# A nanobody against 3-hydroxybutyryl-CoA dehydratase

The surface we are looking at is a stretch of β-strands with loops at its margins. Threonines and valines make up much of it, with charged side chains scattered around them. It belongs to 3-hydroxybutyryl-CoA dehydratase from Pseudomonadota, and the binder covering it is a nanobody. All structures and binding outcomes here come from computation, and none is measured.

The target sequence: MDGSGRHYDEVRLGDAFRRSLTVTDTHLVVGAGLIGDFNPHHVDDAYAAGTRFGTRVLHGVMTSAIMGGAVGMIFHGTAVAYLEHATRFVAPVRAGDTLTTTWTVVGRTDKPKHGGGIVAMRATAVNQRGETVAEGDGKMLVRASAAWIAAHARGGGAPAKRTPRKKPPARRK

The starting nanobody: QVQLVESGGGLVQVGGSLRLSCVVSGSDFSSALIGWYRQAPGKRREMVADIDRGGSPLYAGSVKGRFTISRDNAKKTSYLQMNNVKPEDTGVYYCRLLVRKWYWGQGTQVTVSS

Predicted starting complex, target first:
Amino acid sequence: MDGSGRHYDEVRLGDAFRRSLTVTDTHLVVGAGLIGDFNPHHVDDAYAAGTRFGTRVLHGVMTSAIMGGAVGMIFHGTAVAYLEHATRFVAPVRAGDTLTTTWTVVGRTDKPKHGGGIVAMRATAVNQRGETVAEGDGKMLVRASAAWIAAHARGGGAPAKRTPRKKPPARRK
Amino acid sequence: QVQLVESGGGLVQVGGSLRLSCVVSGSDFSSALIGWYRQAPGKRREMVADIDRGGSPLYAGSVKGRFTISRDNAKKTSYLQMNNVKPEDTGVYYCRLLVRKWYWGQGTQVTVSS
């Protein structure tokens, strides 16, 4: 890796990317101020000591933000727009926990008119003990290499080949 | 229909070795992220190891240096080699697959005895 992020055409289905970050007291304190959530299990040691967690815990949305940062670093300099980010919170996160996020490519959608495509990804965040603390999904519009852009520009007058037909809609409402 | 079948579990003495297998059918195994998870009684399910399509592994700190995850794309099989096992390694071991979505196996019991 030459220090720039991956281009759209440099990722494949099943590619996995990992990043570790140690959560500190600063993340808890700054997180509370940043998002305006001062519930006592995040900010009050005496209160938190009496909870089932036994200590202050990080806001779930801060775990989500850490996972989003890991995606951004995969596409450093090639990210055009982060389109979707979803997180399911599975276990608490405490100061001192090291979270390893693994983002795995689960889909690609060509967008030649945008000079690249959409990379769909799924993630786990796992602490230093192997416990899953969160799972997630993300979609990023990513710039392709100049060669890929040039190759797809030559076909610019023709309709794009359609993706495979969607499965039949589920019966709802 | 994607199916994941774990095998190779059983009783193993402390310090011993055991090899688990996960055979996958009905999916694009070669593009998958393959993982091994375990669950001890009364504990949450935890990641043990995973391995991406390029063969790059990740291990939980508690097993690093003792366990080795591998994959054989021709046989659509992942292996977990468990060496120098400890009592805390006791639990049900699950194979997990990600291609477009997550799939789980039914699990295989590993019991470490003194």

We number residues sequentially along each chain, without an antibody numbering scheme.

At the outset, the nanobody's CDR1 meets target Leu13. CDR2 runs along the target from Arg12 to Arg18, where binder Asp50 forms a salt bridge. CDR3 lies over target Thr104, Val106, Arg122 and Thr124 and reaches Glu135, while the framework contacts target Val90, Val126 and Gly130.

Each variant carries one change to the nanobody and is compared with the reference, the best design up to that point. We begin with the starting sequence in that role.

## Glutamine in place of Leu33

With glutamine in place of Leu33 in CDR1, predicted binding is much weaker. The leucine only grazes target Ala16, Thr102 and Thr104, yet without it the calculation cannot place the nanobody reliably. A polar amide may be a poor fit among these methyl-bearing side chains, or the leucine may support its own loop. We keep leucine.

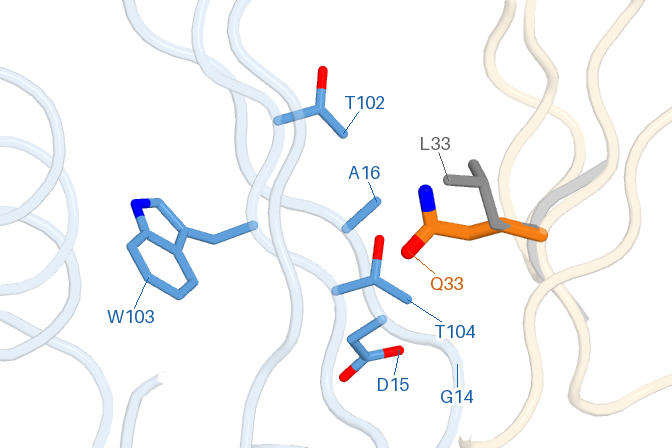
Glutamine (orange) in place of Leu33 (gray), laid onto the reference pose, with target residues including Ala16, Thr102 and Thr104 in blue. Only one of the repeated predictions is pictured each time, with dashes for its possible hydrogen bonds; the description keeps to bonds found in a majority of the models.

## Isoleucine in place of Leu98

Isoleucine in place of Leu98 in CDR3 is strongly disfavored by the calculation. The leucine nestles against target Thr104, Val106 and Arg122, whereas the variant has no dependable binding geometry. Isoleucine is just as large and similarly hydrophobic, but it branches closer to the backbone, so shape seems to matter here. The reference stands.

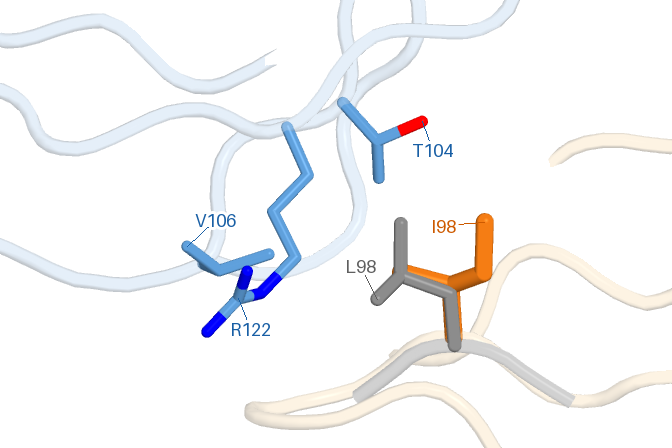
Isoleucine in place of Leu98, beside target Thr104, Val106 and Arg122.

## Glutamine in place of Leu98

Put glutamine in place of Leu98, and predicted affinity is far lower. The leucine's fit against target Thr104, Val106 and Arg122 gives way to an uncertain complex. Glutamine probably combines a different shape with the cost of burying a polar group, and we set it aside.

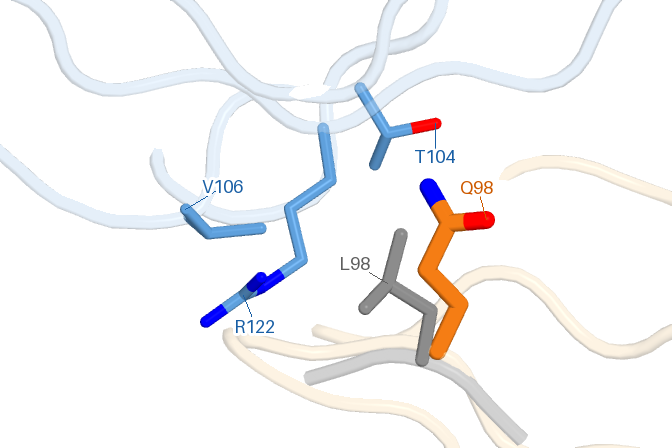
Glutamine in place of Leu98, laid onto the reference pose near target Thr104, Val106 and Arg122.

## Serine in place of Arg53

The variant with serine in place of Arg53 in CDR2 is expected to be a much weaker binder. The arginine sits close to target Arg12, which looks like a charge clash. But it also lies against Arg12 and Gly14 and hydrogen-bonds to the backbone of Leu13. With serine, no trustworthy arrangement emerges, suggesting that those contacts outweigh the repulsion. Arginine stays.

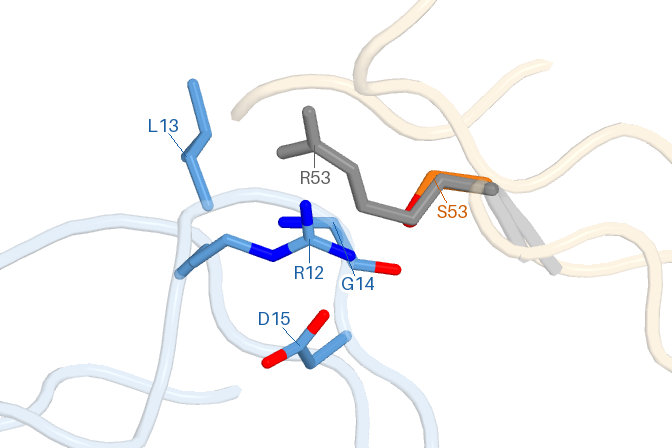
Serine in place of Arg53, laid onto the reference pose beside target Arg12 through Asp15.

## Valine in place of Pro57

Valine in place of Pro57 in CDR2 is predicted to improve binding. Both residues merely brush target Arg18, so the contacts don't explain the gain. Valine suits an extended backbone and, unlike proline, has a backbone NH, which might help this segment settle. This variant becomes the reference.

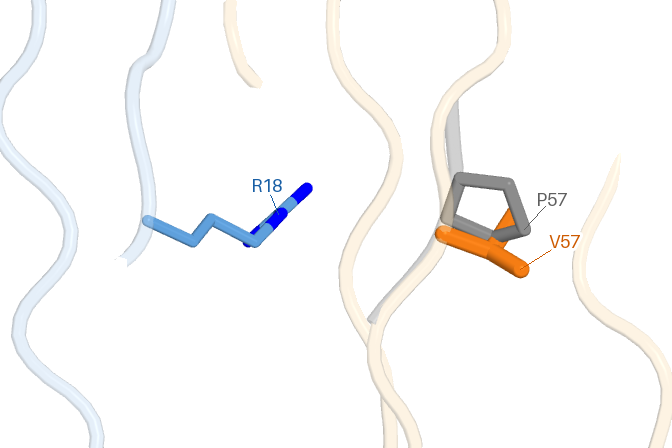
Valine in place of Pro57, near target Arg18.

## Tyrosine in place of Val99

For tyrosine in place of Val99 in CDR3, predicted affinity is lower. The valine lightly touches target Leu13, Val105 and Val106, and the tyrosine makes firmer contact with Leu13. Elsewhere, however, binder Arg96 loses its salt bridge to target Glu135, binder Arg100 loses its hydrogen bond to the Val106 backbone, and binder Trp102 shifts from Thr124 to Arg122. The extra bulk may be displacing the loop, so we retain valine.

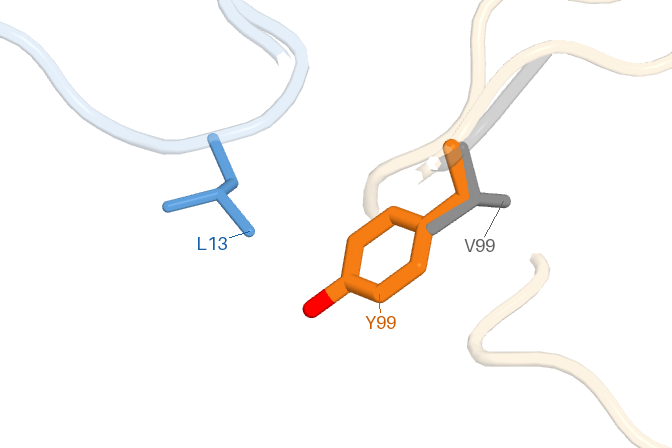
Tyrosine in place of Val99, next to target Leu13.

## Glycine in place of Arg100

Glycine in place of Arg100 in CDR3 leaves predicted binding about the same. The arginine's contact with target Leu13 and its hydrogen bond to the Val106 backbone both disappear. What survives is the hydrogen bond from this position's own backbone to target Arg122, which glycine can make too. The side chain appears dispensable, but with no gain the reference is unchanged.

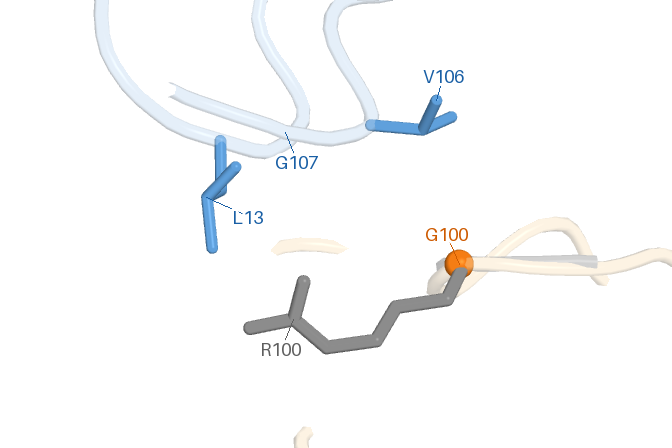
Glycine in place of Arg100, with target Leu13, Val106 and Gly107.

## Glycine in place of Arg53

The calculation heavily disfavors glycine in place of Arg53. In the reference, the arginine spreads over target Arg12, Gly14 and Asp15 and bonds to the Leu13 backbone. With glycine, the nanobody's position becomes uncertain. As with serine, the likely problem is lost reach, perhaps compounded by a more flexible loop. We keep arginine.

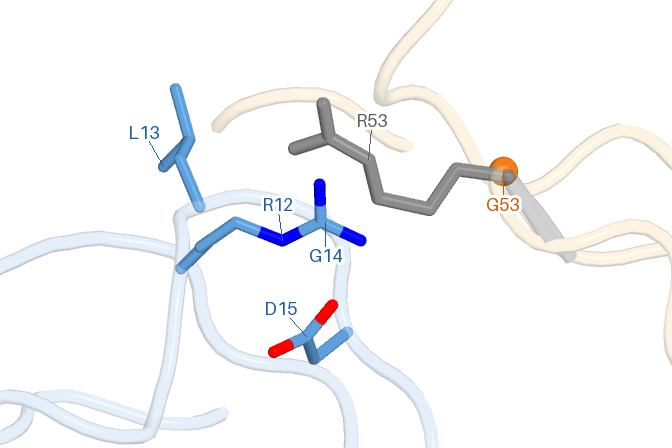
Glycine in place of Arg53, laid onto the reference pose beside target Arg12 through Asp15.

## Tyrosine in place of Leu98

Tyrosine in place of Leu98 is predicted to impair binding severely. Again, no reliable complex replaces the one with leucine against target Thr104, Val106 and Arg122. The ring may simply be too large. With an isomer, an amide and an aromatic all disfavored, this spot seems to need leucine's particular outline, and leucine remains.

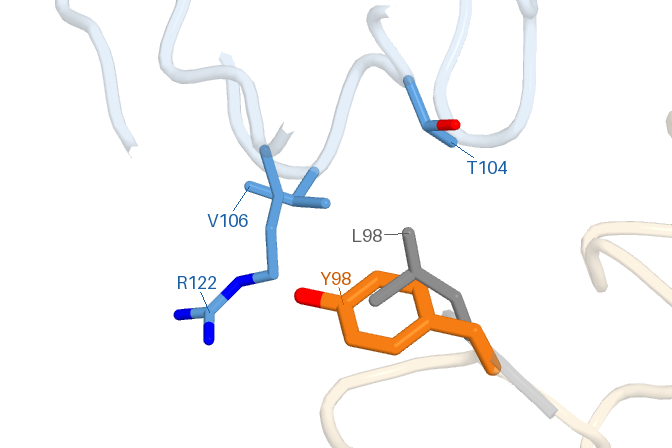
Tyrosine in place of Leu98, beside target Thr104, Val106 and Arg122.

## Isoleucine in place of Val99

With isoleucine in place of Val99, the nanobody is expected to be a weaker binder. Both side chains skim target Leu13, Val105 and Val106, so the contacts offer no explanation. Isoleucine and tyrosine are both larger than valine, which hints at limited room. Valine stays.

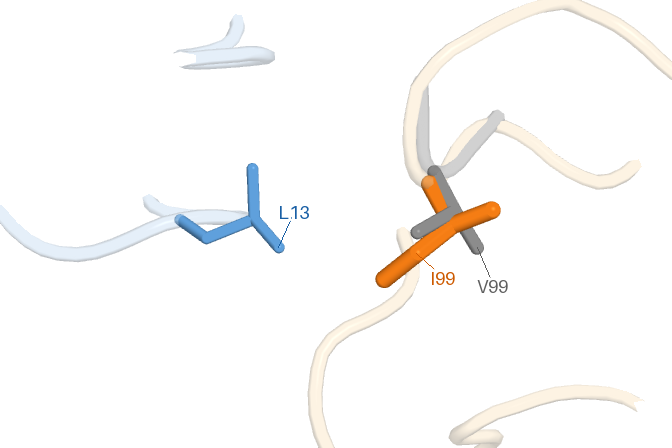
Isoleucine in place of Val99, next to target Leu13.

## Alanine in place of Ser56

Predicted binding is far weaker with alanine in place of Ser56 in CDR2. This position's backbone hydrogen bond to target Arg18 persists, and the only contact lost is the bond from binder Arg100 to the Val106 backbone. That hardly accounts for the drop, since Gly100 gives up the same bond at no evident cost. The serine hydroxyl may help organize CDR2, and we keep it.

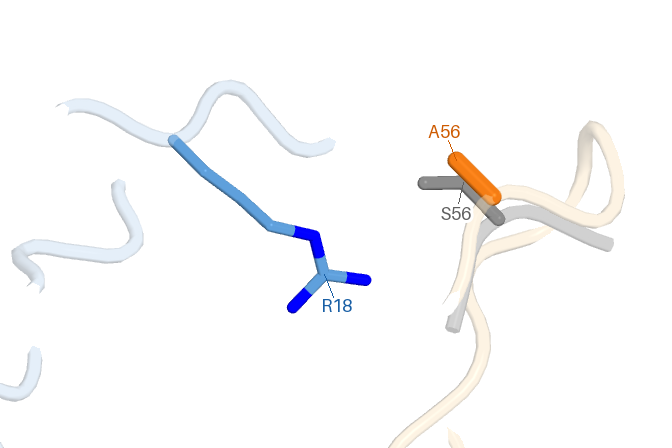
Alanine in place of Ser56, near target Arg18.

## Valine in place of Ser31

Valine in place of Ser31 in CDR1 is favored by the calculation. In the current reference, the serine makes only glancing contact with target Leu13 and Gly14. Valine rests properly against Leu13, and pairing two hydrophobic side chains plausibly explains the gain. The new reference carries both Val31 and Val57.

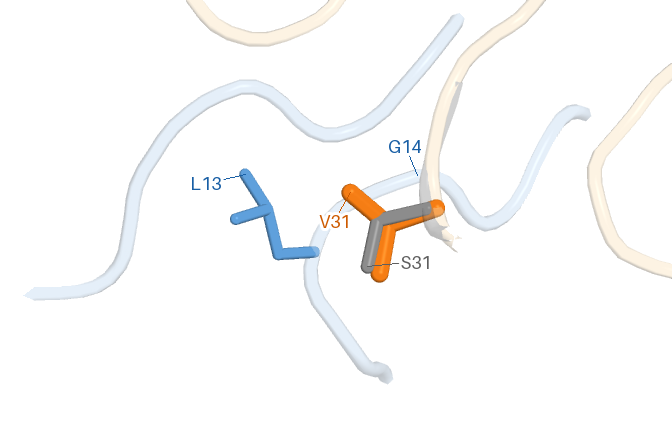
Valine in place of Ser31, with target Leu13 and Gly14.

## Glycine in place of Arg100

On this new background, glycine in place of Arg100 again makes little difference to predicted affinity. The contacts with target Leu13 and Val106 go, and the backbone bond to Arg122 holds. Binder Asp52 also picks up a hydrogen bond to the backbone of target Ala16, without a net benefit. We stay with the reference.

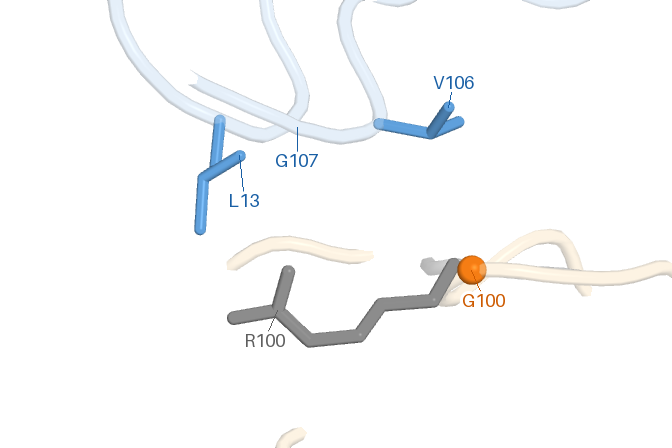
Glycine in place of Arg100, shown with target Leu13, Val106 and Gly107.

## Aspartate in place of Leu33

Aspartate in place of Leu33 gives a much lower predicted affinity. Here the leucine is in light contact with target Arg18, Thr102 and Thr104. You might imagine aspartate pairing with Arg18, but the calculation finds no convincing complex. Together with glutamine, this suggests that the position needs a nonpolar side chain. Leucine is retained.

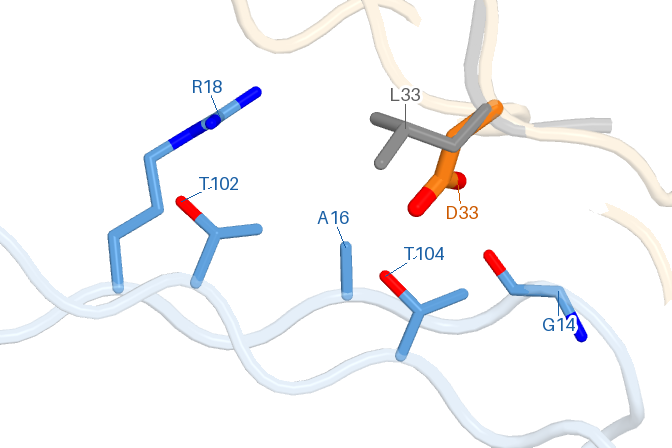
Aspartate in place of Leu33, laid onto the reference pose near target Ala16, Arg18, Thr102 and Thr104.

## Glutamine in place of Arg53

Glutamine in place of Arg53 is predicted to impair binding greatly. It removes the like-charge pairing with target Arg12, keeps contact with Gly14 and hydrogen-bonds to Asp15. Binder Leu33 also gains contact with Thr104, and binder Asp52 bonds to the Ala16 backbone. But the packing against Arg12 and the bond to the Leu13 backbone are gone. These may be what all three replacements fail to supply, and arginine stays.

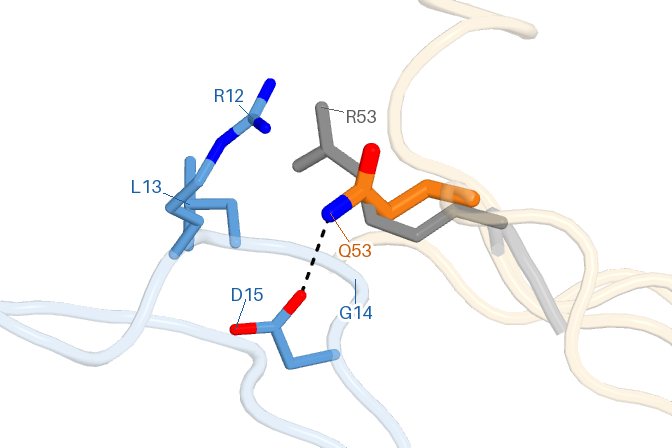
Glutamine in place of Arg53, beside target Arg12, Leu13, Gly14 and Asp15.

## Asparagine in place of Arg96

When we have asparagine in place of Arg96 in CDR3, predicted binding is weaker. The arginine forms a salt bridge with target Glu135, while the shorter, neutral asparagine makes no consistent contact with the target. Binder Arg100 also loses its bond to the Val106 backbone, but the missing charge pair is the likelier cause. The reference keeps its arginine.

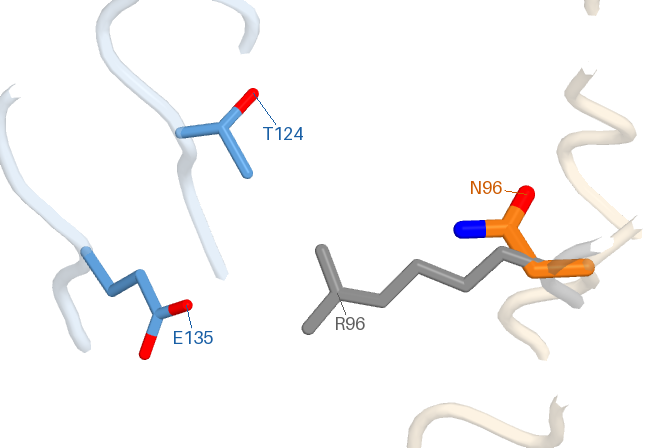
Asparagine in place of Arg96, with target Thr124 and Glu135.

## Threonine in place of Arg100

The calculation is essentially indifferent to threonine in place of Arg100. Like glycine, threonine gives up the contacts with target Leu13 and Val106 and preserves the backbone bond to Arg122. This supports the idea that the main chain does the work here. We do not adopt the change.

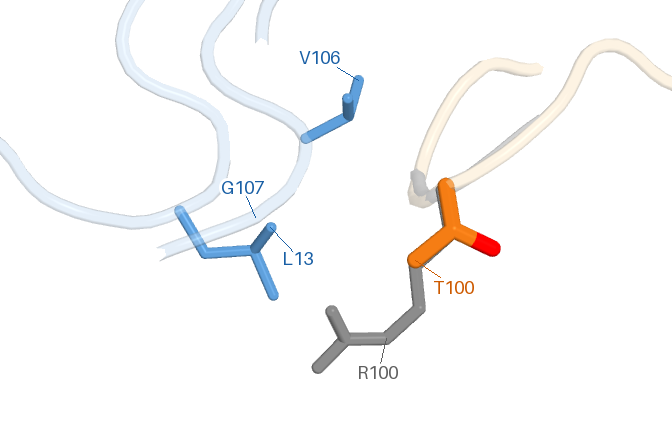
Threonine in place of Arg100, with target Leu13, Val106 and Gly107.

## Phenylalanine in place of Leu58

With phenylalanine in place of Leu58 in CDR2, predicted affinity is higher. Both residues lie against target Arg18 and Thr100, but a flat ring offers more surface and can interact favorably with arginine's positive charge. Binder Leu33 now presses against Thr104, Asp52 bonds to the Ala16 backbone, and Ser56 adds a hydrogen bond to Arg18. The benefit may therefore be spread across the neighborhood. This variant becomes the reference.

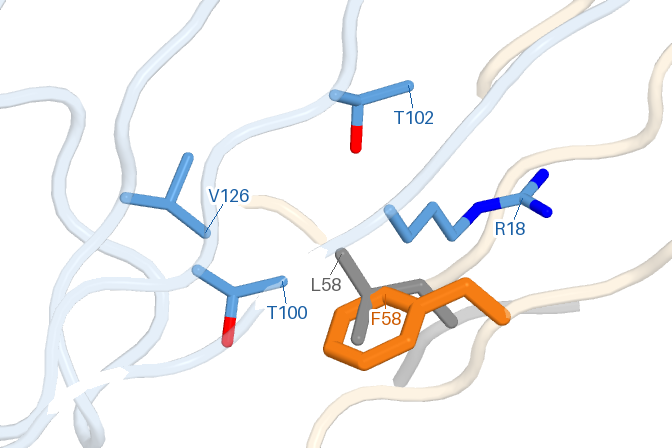
Phenylalanine in place of Leu58, with target Arg18, Thr100, Thr102 and Val126.

## Val31, Val57 and Phe58 together

The best design overall combines valine in place of Ser31, valine in place of Pro57 and phenylalanine in place of Leu58. It is expected to be a much stronger binder than the starting nanobody, and its interface is modelled with confidence.

The final sequence: QVQLVESGGGLVQVGGSLRLSCVVSGSDFSVALIGWYRQAPGKRREMVADIDRGGSVFYAGSVKGRFTISRDNAKKTSYLQMNNVKPEDTGVYYCRLLVRKWYWGQGTQVTVSS

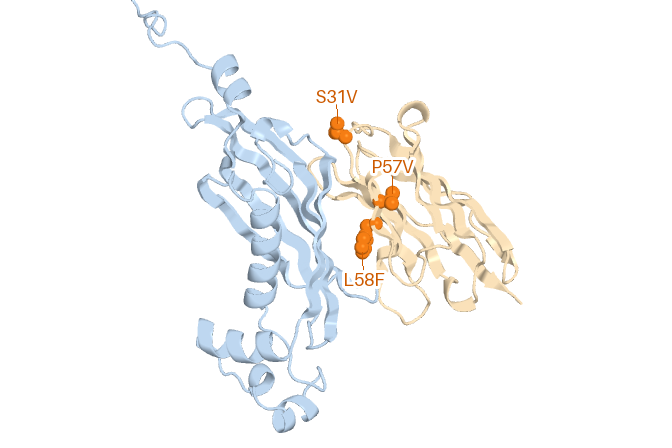
The final complex, with the target in pale blue, the nanobody in pale orange and the side chains that differ from the start as orange spheres.

## What this target wants from a binder

The predictions favor well-fitted nonpolar side chains: leucine at binder position 98 against target Thr104, Val106 and Arg122, leucine at 33 over Thr104, and valine at 31 against Leu13. Around target Arg18, they favor phenylalanine at 58, serine at 56 and valine over proline at 57.

They also favor two binder arginines. Arg96 pairs with target Glu135, and Arg53 reaches the Leu13 backbone despite the like charge of Arg12. Position 100 appears to contribute through its backbone and tolerates glycine or threonine. Binder Asp50, Trp102 and the framework residues Arg44, Glu46 and Met47 also contact the target, but their importance is untested.

What the predictions advise against is a polar side chain at 33, a different shape at 98, added bulk at 99, loss of the hydroxyl at 56, and short, neutral replacements for the arginines at 53 and 96.